# Side-chain changes in a minibinder against a CheW-like domain

A binding site that mixes oily and polar surface poses a problem of placement: a binder must cover the hydrocarbon without depriving nearby polar groups of water or hydrogen-bonding partners. The target here, a CheW-like domain-containing protein from Bacillota, offered such a site. Its strands, loops and short helices displayed aromatic and aliphatic side chains among asparagines, tyrosines and basic residues. All structures and changes in binding described below were predicted by computation, and none was confirmed by measurement.

Target sequence: MQSTKQAVFALGDREYGFDIMDVNTIEKVIPILPVANIPKNFKGIIQLRGETIPVYSLRRKFGLPDIPADDNTRYIIAKTQGMLVAYEVDQMKEIVELEQDQMNEFPVILKNLNTSYVKFVSNVGGRLILALDQNNIMAQEEEDRIKSEMGIVRNRMNQEA

Starting binder sequence: DEEEKKIKEENLKDLKAFIKEFKKLAKKKGLSKVEETADKLFEAFKDSSGKKIRKYIKELEKLVKNDKELSKYVLFFKAFFVPWQQIAFKDFNQ

Structure prediction before any mutation:
Amino acid sequence: MQSTKQAVFALGDREYGFDIMDVNTIEKVIPILPVANIPKNFKGIIQLRGETIPVYSLRRKFGLPDIPADDNTRYIIAKTQGMLVAYEVDQMKEIVELEQDQMNEFPVILKNLNTSYVKFVSNVGGRLILALDQNNIMAQEEEDRIKSEMGIVRNRMNQEA
Amino acid sequence: DEEEKKIKEENLKDLKAFIKEFKKLAKKKGLSKVEETADKLFEAFKDSSGKKIRKYIKELEKLVKNDKELSKYVLFFKAFFVPWQQIAFKDFNQ
């Protein structure tokens, strides 16, 4: 792997990154519409430029309490397992370019299903950045349920149009 | 439940093995204080004490700051804290 550019963001006092090549767009908060019967890490849906996009809470995924959205809150829209997902984050930071020698994969002894969403870790001037693999964030059960519920939601919206 | 307990035990086993590697390297370098602190760090993970985990990681960072090999292990201790917190979230205070 050569170099990568990471869109860095914060959740609490920790920093994470998505590869910018995987990011569709980054949006300010817009109203979340509630949806029944979705997995607990999803907060609902948003309507964005003709798309209906489920909102996934990375805070909930990582066992952090919910906080109220504010002027710093962002949705990182990324294609995940063939669908658009809005990842709610506390704050965007800067884009960081990382070289191959800054990309430290977990050693084999620590690799498992519970660490698979961490693509690599980097220390950038004393800052720890966990680069995430968005395709490993959702559990399979979460993915199956949200795909099913989004089909139902879109059908209802089409019928009411 | 039983599945959650099994997942925690498996991750602790992996962490214990990784700490053992770290301690072996520290022992070859004659760094007994690093070995002692590594044992305390493992117990902090086992106890699901975020405060103690942060404390002992910070101590290790100071002790190994001039050793690239050992510092890389400490980087992974810090990184592993994130998935550990996810597994054990009901046992931590934020």

The 94-residue binder met the target mainly through its fourth helix, with further contacts from its first helix and a loop near its C-terminus. Each step made one change to the best design so far and was judged against that design.

## Step 1: Aspartate 14 to leucine

Per the model, changing aspartate 14 to leucine probably lowered affinity for the target by a large margin. In the binder's first helix, Asp14 had only grazed the target's Ile109, Leu110 and Asn112. Leucine might seem a natural partner for the aliphatic pair, but the variant could not be placed reliably on the target, leaving no contacts to explain the loss. The starting design was kept.

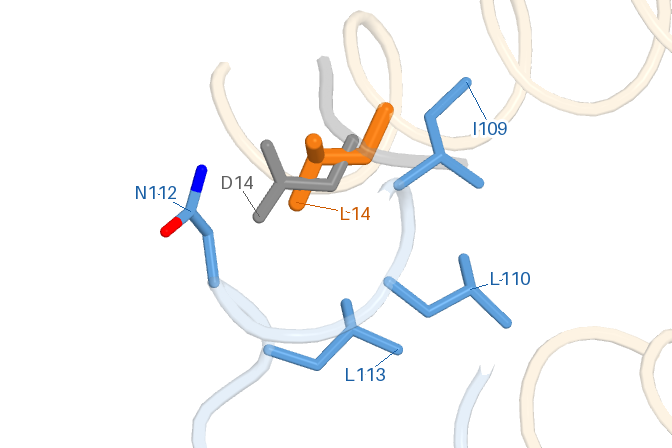
Aspartate 14 to leucine near the target's Ile109, Leu110 and Asn112, with the old side chain gray, the new one orange and target residues blue. In every panel, a dashed line is a polar contact in that particular model; the text follows the consensus of the predictions, so the two can differ.

## Step 2: Phenylalanine 76 to aspartate

Checked in silico, phenylalanine 76 to aspartate looked like a severe downgrade. From the fourth helix, Phe76 had rested against the target loop running from Asn104 through Glu105 and Phe106 to Pro107. With aspartate, no dependable binding arrangement emerged. A small carboxylate was presumably a poor substitute for a broad ring, especially beside the acidic Glu105, and Phe76 stayed.

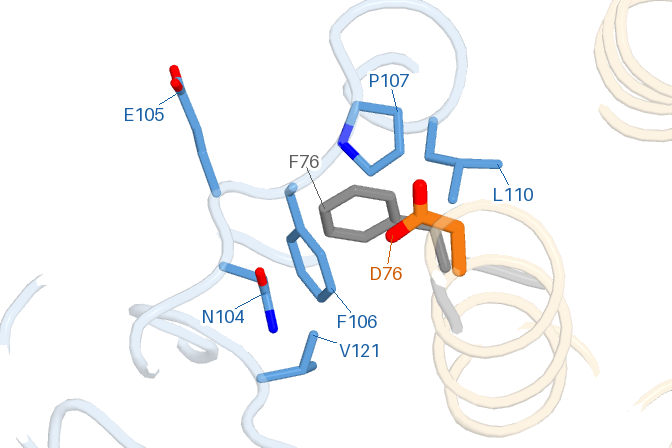
Phenylalanine 76 to aspartate beside the target's Asn104, Glu105, Phe106 and Pro107.

## Step 3: Phenylalanine 89 to aspartate

The binder was changed by converting phenylalanine 89 to aspartate, and the predicted consequence was a large impairment of binding. Phe89, in the loop after the fourth helix, had lain against the target's Gly63. Aspartate made no persistent contact, and the binder's Gln86 also lost touch with the target's Lys61. Glycine leaves backbone exposed, which a flat ring can cover, whereas a carboxylate probably preferred water. The change was discarded.

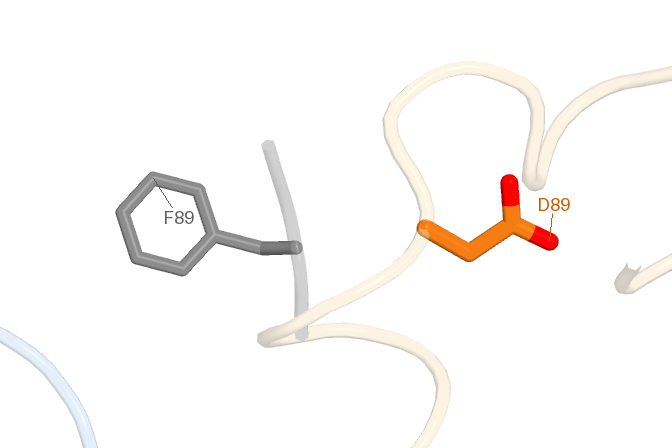
Phenylalanine 89 to aspartate, with the old binder superimposed on the new pose and no target residue near enough to be drawn.

## Step 4: Leucine 75 to isoleucine

According to the model, leucine 75 to isoleucine probably reduced affinity sharply. Leu75, in the fourth helix, had contacted the target's Asn104 and the strand residues Val121 and Leu128. The isoleucine variant found no trustworthy position on the target. Since the two residues are isomers, shape was the likely cause: isoleucine branches closer to the backbone and is less comfortable in a helix. Leucine was retained.

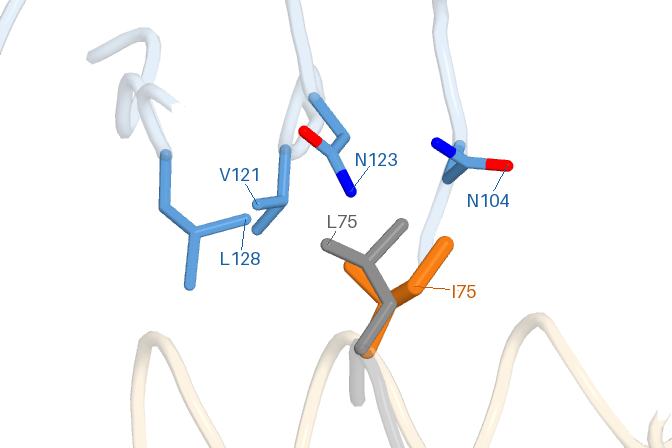
Leucine 75 to isoleucine near the target's Asn104, Val121, Asn123 and Leu128.

## Step 5: Aspartate 14 to lysine

Tested in silico, aspartate 14 to lysine looked like an upgrade. Where Asp14 had merely brushed the target, Lys14 settled against the target's Asn112. Lysine offers a long, flexible hydrocarbon stem with a charged tip that can remain hydrated. That combination may have suited this partly polar edge better than either the short aspartate or the wholly nonpolar leucine. The Lys14 variant became the best design so far.

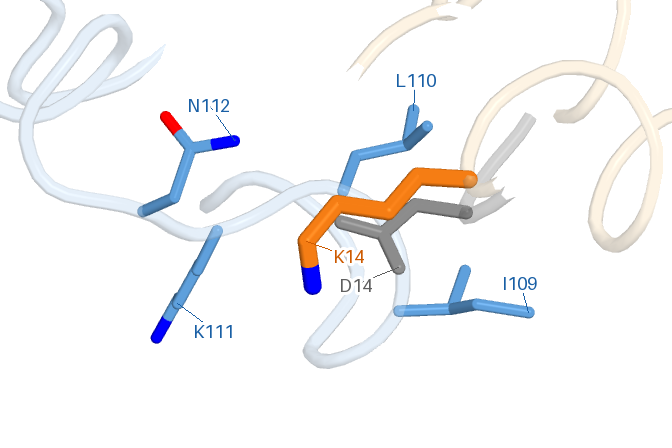
Aspartate 14 to lysine beside the target's Ile109, Leu110, Lys111 and Asn112.

## Step 6: Glutamine 86 to asparagine

The binder was altered from glutamine 86 to asparagine, and what followed was a steep fall in predicted binding. In the Lys14 design, Gln86 of the fourth helix had touched the target's Lys61 and Phe62. Asn86, shorter by a methylene group, reached only Phe62. Farther away, the binder's Lys72 and Lys78 parted from the target's Asn104 and Leu128, respectively. The binder's Arg54 also moved away from the like-charged target Arg14, evidently without compensating. In this setting, the shorter amide seemed to disturb the seating of the whole helix, and it was not adopted.

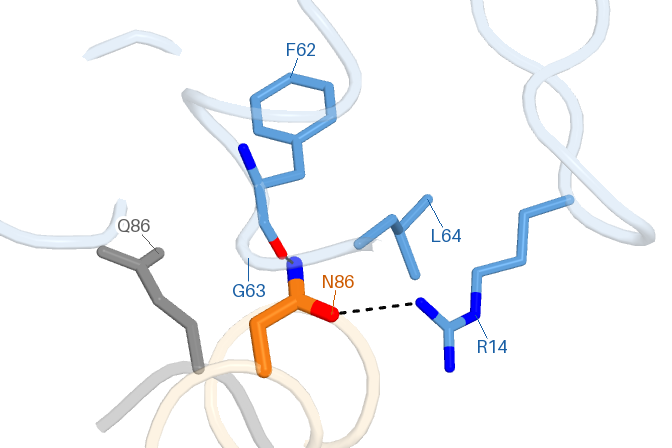
Glutamine 86 to asparagine near the target's Arg14, Phe62 and Gly63, with the old binder superimposed on the new pose.

## Step 7: Alanine 79 to leucine

Per the model, alanine 79 to leucine probably cost a great deal of affinity. Ala79, in the fourth helix, had sat against the target's Phe106 and Val121. Leucine kept both and reached Leu130, but the binder shifted. The binder's Phe76 gained contact with the target's Leu110, and its Lys14 hydrogen-bonded to the backbone of the target's Lys111, while its Asn11 and Lys14 both lost the target's Asn112. The larger side chain probably acted as a wedge where a methyl group had allowed close approach. Alanine remained.

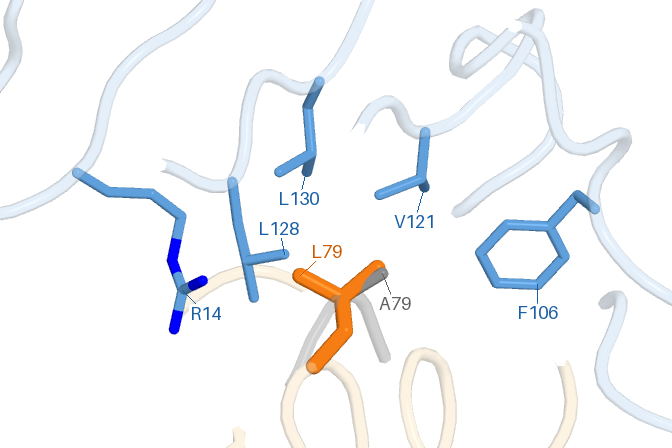
Alanine 79 to leucine among the target's Phe106, Val121, Leu128 and Leu130.

## Step 8: Glutamine 86 to methionine

Examined in silico, glutamine 86 to methionine looked like a major downgrade. Met86 touched the target's Lys61 and Phe62, just as glutamine had. The binder's Val82 lost the target's Tyr16, although its Pro83 gained contact with the target's Asn114 and its Lys14 bonded to the target backbone at Lys111. These exchanges did not explain so large a decline, though the missing amide may have mattered. The Lys14 design stood.

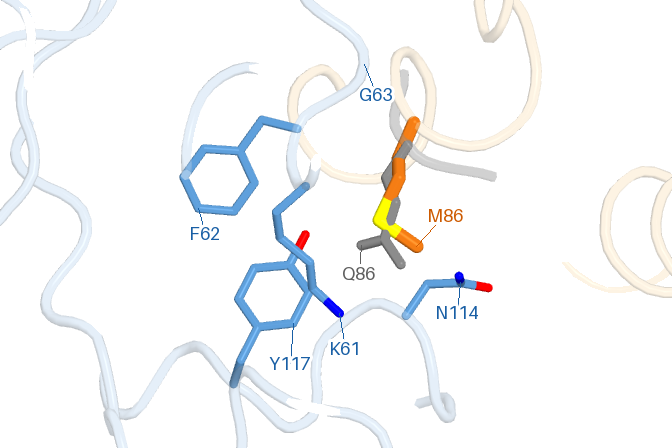
Glutamine 86 to methionine near the target's Lys61, Phe62 and Tyr117.

## Step 9: Proline 83 to leucine

The binder was changed from proline 83 to leucine, with enhanced binding as the predicted result. Pro83, within the fourth helix, had contacted the target's Phe106 and Thr115. Leu83 kept Phe106, extended to Tyr117, Val118 and Leu130, and formed a backbone hydrogen bond to Asn114. Leucine probably filled a hydrophobic recess, and it also restored the backbone NH that proline lacks.

Elsewhere, the binder's Lys14 gained contact with the target's Leu110 and a hydrogen bond to the Lys111 backbone, and the binder's Leu75 reached the target's Asn123. The binder's Arg54 and Phe81 left the target's Arg14, and its Val82 left the target's Tyr16. The design with Lys14 and Leu83 became the best design so far.

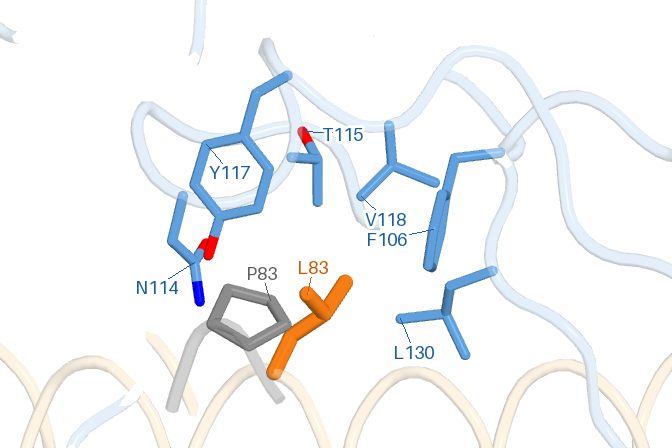
Proline 83 to leucine among the target's Phe106, Asn114, Tyr117, Val118 and Leu130.

## Step 10: Phenylalanine 76 to valine

By the model's estimate, phenylalanine 76 to valine probably lowered affinity. Phe76 now spanned the target's Asn104 to Pro107 and also touched Val121, whereas valine reached only Pro107. The binder's Lys14 lost the target's Asn112 as well. Hydrophobicity alone was apparently insufficient without the reach of the ring, and phenylalanine was kept.

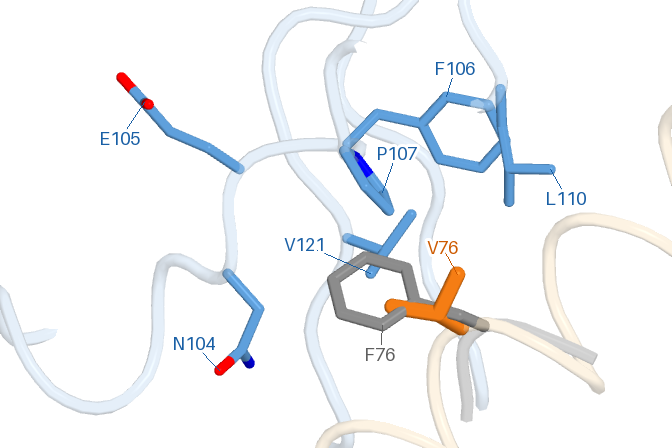
Phenylalanine 76 to valine near the target's Asn104, Phe106, Pro107 and Val121.

## Step 11: Phenylalanine 76 to tryptophan

Checked in silico, phenylalanine 76 to tryptophan looked like a downgrade. Trp76 preserved the contacts with the target's Phe106 and Pro107 but gave up Asn104, Glu105 and Val121. The bigger ring thus touched less of the target, perhaps because it could not lie in the same orientation. Together with aspartate and valine, this suggested a site closely matched to phenylalanine, which remained in place.

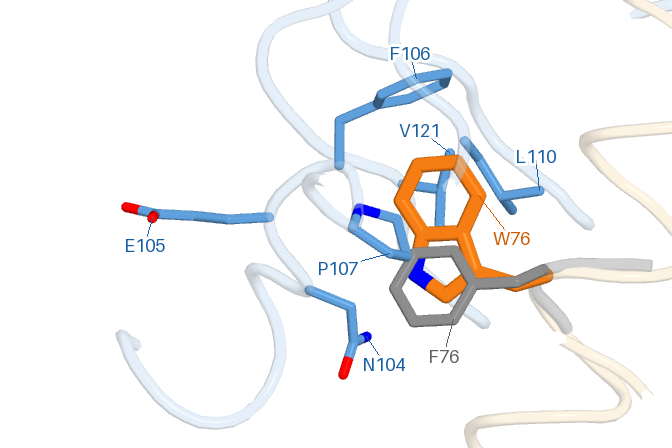
Phenylalanine 76 to tryptophan near the target's Asn104, Glu105, Phe106, Pro107 and Val121.

## Step 12: Leucine 83 to asparagine

The binder was modified from leucine 83 to asparagine, and binding was predicted to suffer. Asn83 touched only the target's Asn114, abandoning Phe106, Tyr117, Val118 and Leu130 along with the backbone hydrogen bond. The binder's Lys14 lost the target's Leu110 and Asn112, and its Ala79 lost the target's Val121. Because asparagine also has a backbone NH, leucine's advantage probably rested on its nonpolar side chain and not simply on the removal of proline. Leu83 was retained.

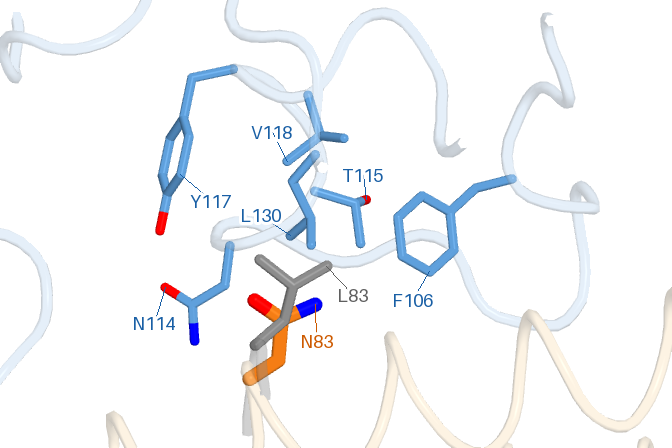
Leucine 83 to asparagine among the target's Phe106, Asn114, Tyr117, Val118 and Leu130.

## Step 13: Glutamine 86 to asparagine alongside Leu83

Per the model, glutamine 86 to asparagine probably left affinity about the same in this background. With Leu83 present, Gln86 had hydrogen-bonded to the target's Tyr16 and Tyr117 and touched Phe62. Asn86 preserved all of these and added a hydrogen bond between its own backbone and that of the target's Gly63. The contrast with step 6 suggested that Leu83 had seated the helix so that either amide could reach the tyrosines. With no clear gain, Gln86 stayed.

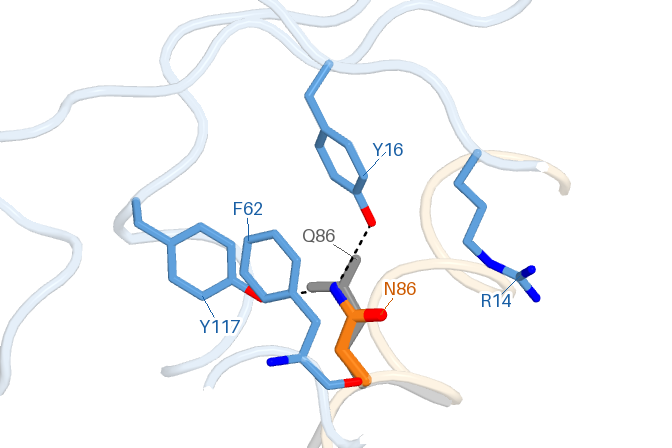
Glutamine 86 to asparagine near the target's Tyr16, Phe62 and Tyr117.

## Step 14: Valine 82 to asparagine

Assessed in silico, valine 82 to asparagine looked like a step down in binding. Val82, in the fourth helix, had leaned on the target's Arg14. Asn82 formed a backbone hydrogen bond with that arginine and touched the target's Leu130, but other interactions lapsed: binder Leu83 with target Tyr117, binder Gln86 with target Tyr16, and binder Lys14 with target Asn112. The new bond apparently did not repay these losses, and valine was kept.

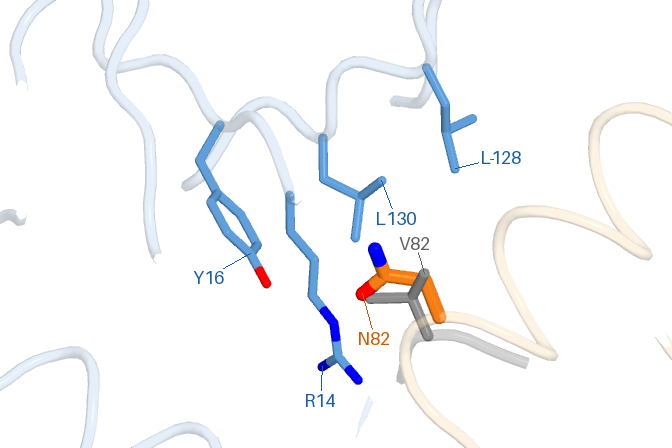
Valine 82 to asparagine near the target's Arg14, Tyr16 and Leu130.

## Step 15: Phenylalanine 18 to tyrosine

The binder was changed from phenylalanine 18 to tyrosine, with no appreciable net effect on predicted binding. In the first helix, either ring lay against the target's Pro107, Ile109 and Leu110. The added hydroxyl seemed to be tolerated without finding a partner on the target, and the change was not carried forward.

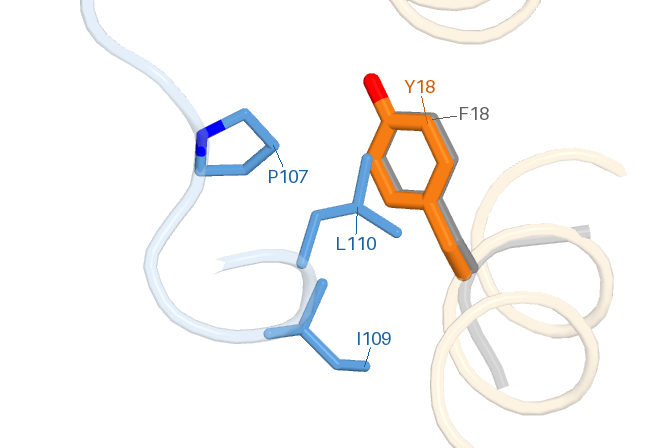
Phenylalanine 18 to tyrosine against the target's Pro107, Ile109 and Leu110.

## The resulting design

The best design overall carried two changes, aspartate 14 to lysine and proline 83 to leucine. It was predicted to bind far better than the starting design, and its interface was modelled with confidence.

Final binder sequence: DEEEKKIKEENLKKLKAFIKEFKKLAKKKGLSKVEETADKLFEAFKDSSGKKIRKYIKELEKLVKNDKELSKYVLFFKAFFVLWQQIAFKDFNQ

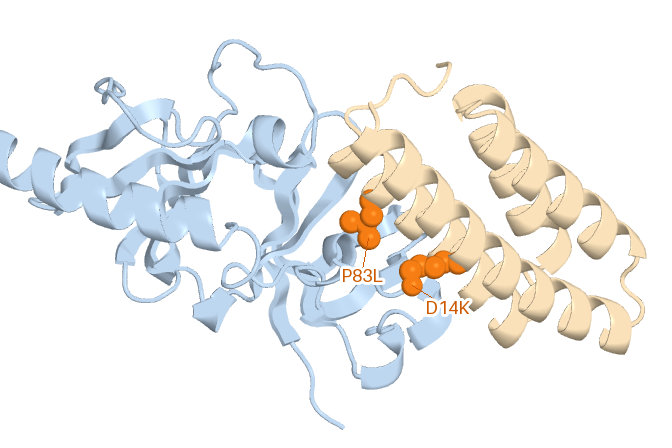
The whole final complex, with the target pale blue, the binder pale orange and the changed side chains, Lys14 and Leu83, as orange spheres.

## What the target wants from a binder

The predictions favored a closely fitted hydrophobic face on the binder's fourth helix. They called for leucine at 75 against the target's Val121 and Leu128, phenylalanine at 76 along the target's Asn104 to Pro107, a small alanine at 79 over the target's Phe106 and Val121, and leucine at 83 among the target's Phe106, Tyr117, Val118 and Leu130.

Around this core, they favored lysine at binder position 14 beside the target's Leu110 to Asn112, valine at 82 against the target's Arg14, and phenylalanine at 89 over the target's Gly63. Either phenylalanine or tyrosine served at 18. Position 86 suited an amide facing the target's Tyr16 and Tyr117, with asparagine acceptable only once Leu83 was present.

The predictions argued against aspartate in place of the rings at 76 and 89, valine or tryptophan at 76, asparagine at 82 or 83, and proline at 83. They also discouraged indiscriminate use of hydrophobic residues, since leucine at 14 or 79, isoleucine at 75 and methionine at 86 all fared badly. Added hydrocarbon was favored where the target appeared to have room for it and the neighboring contacts could largely be preserved.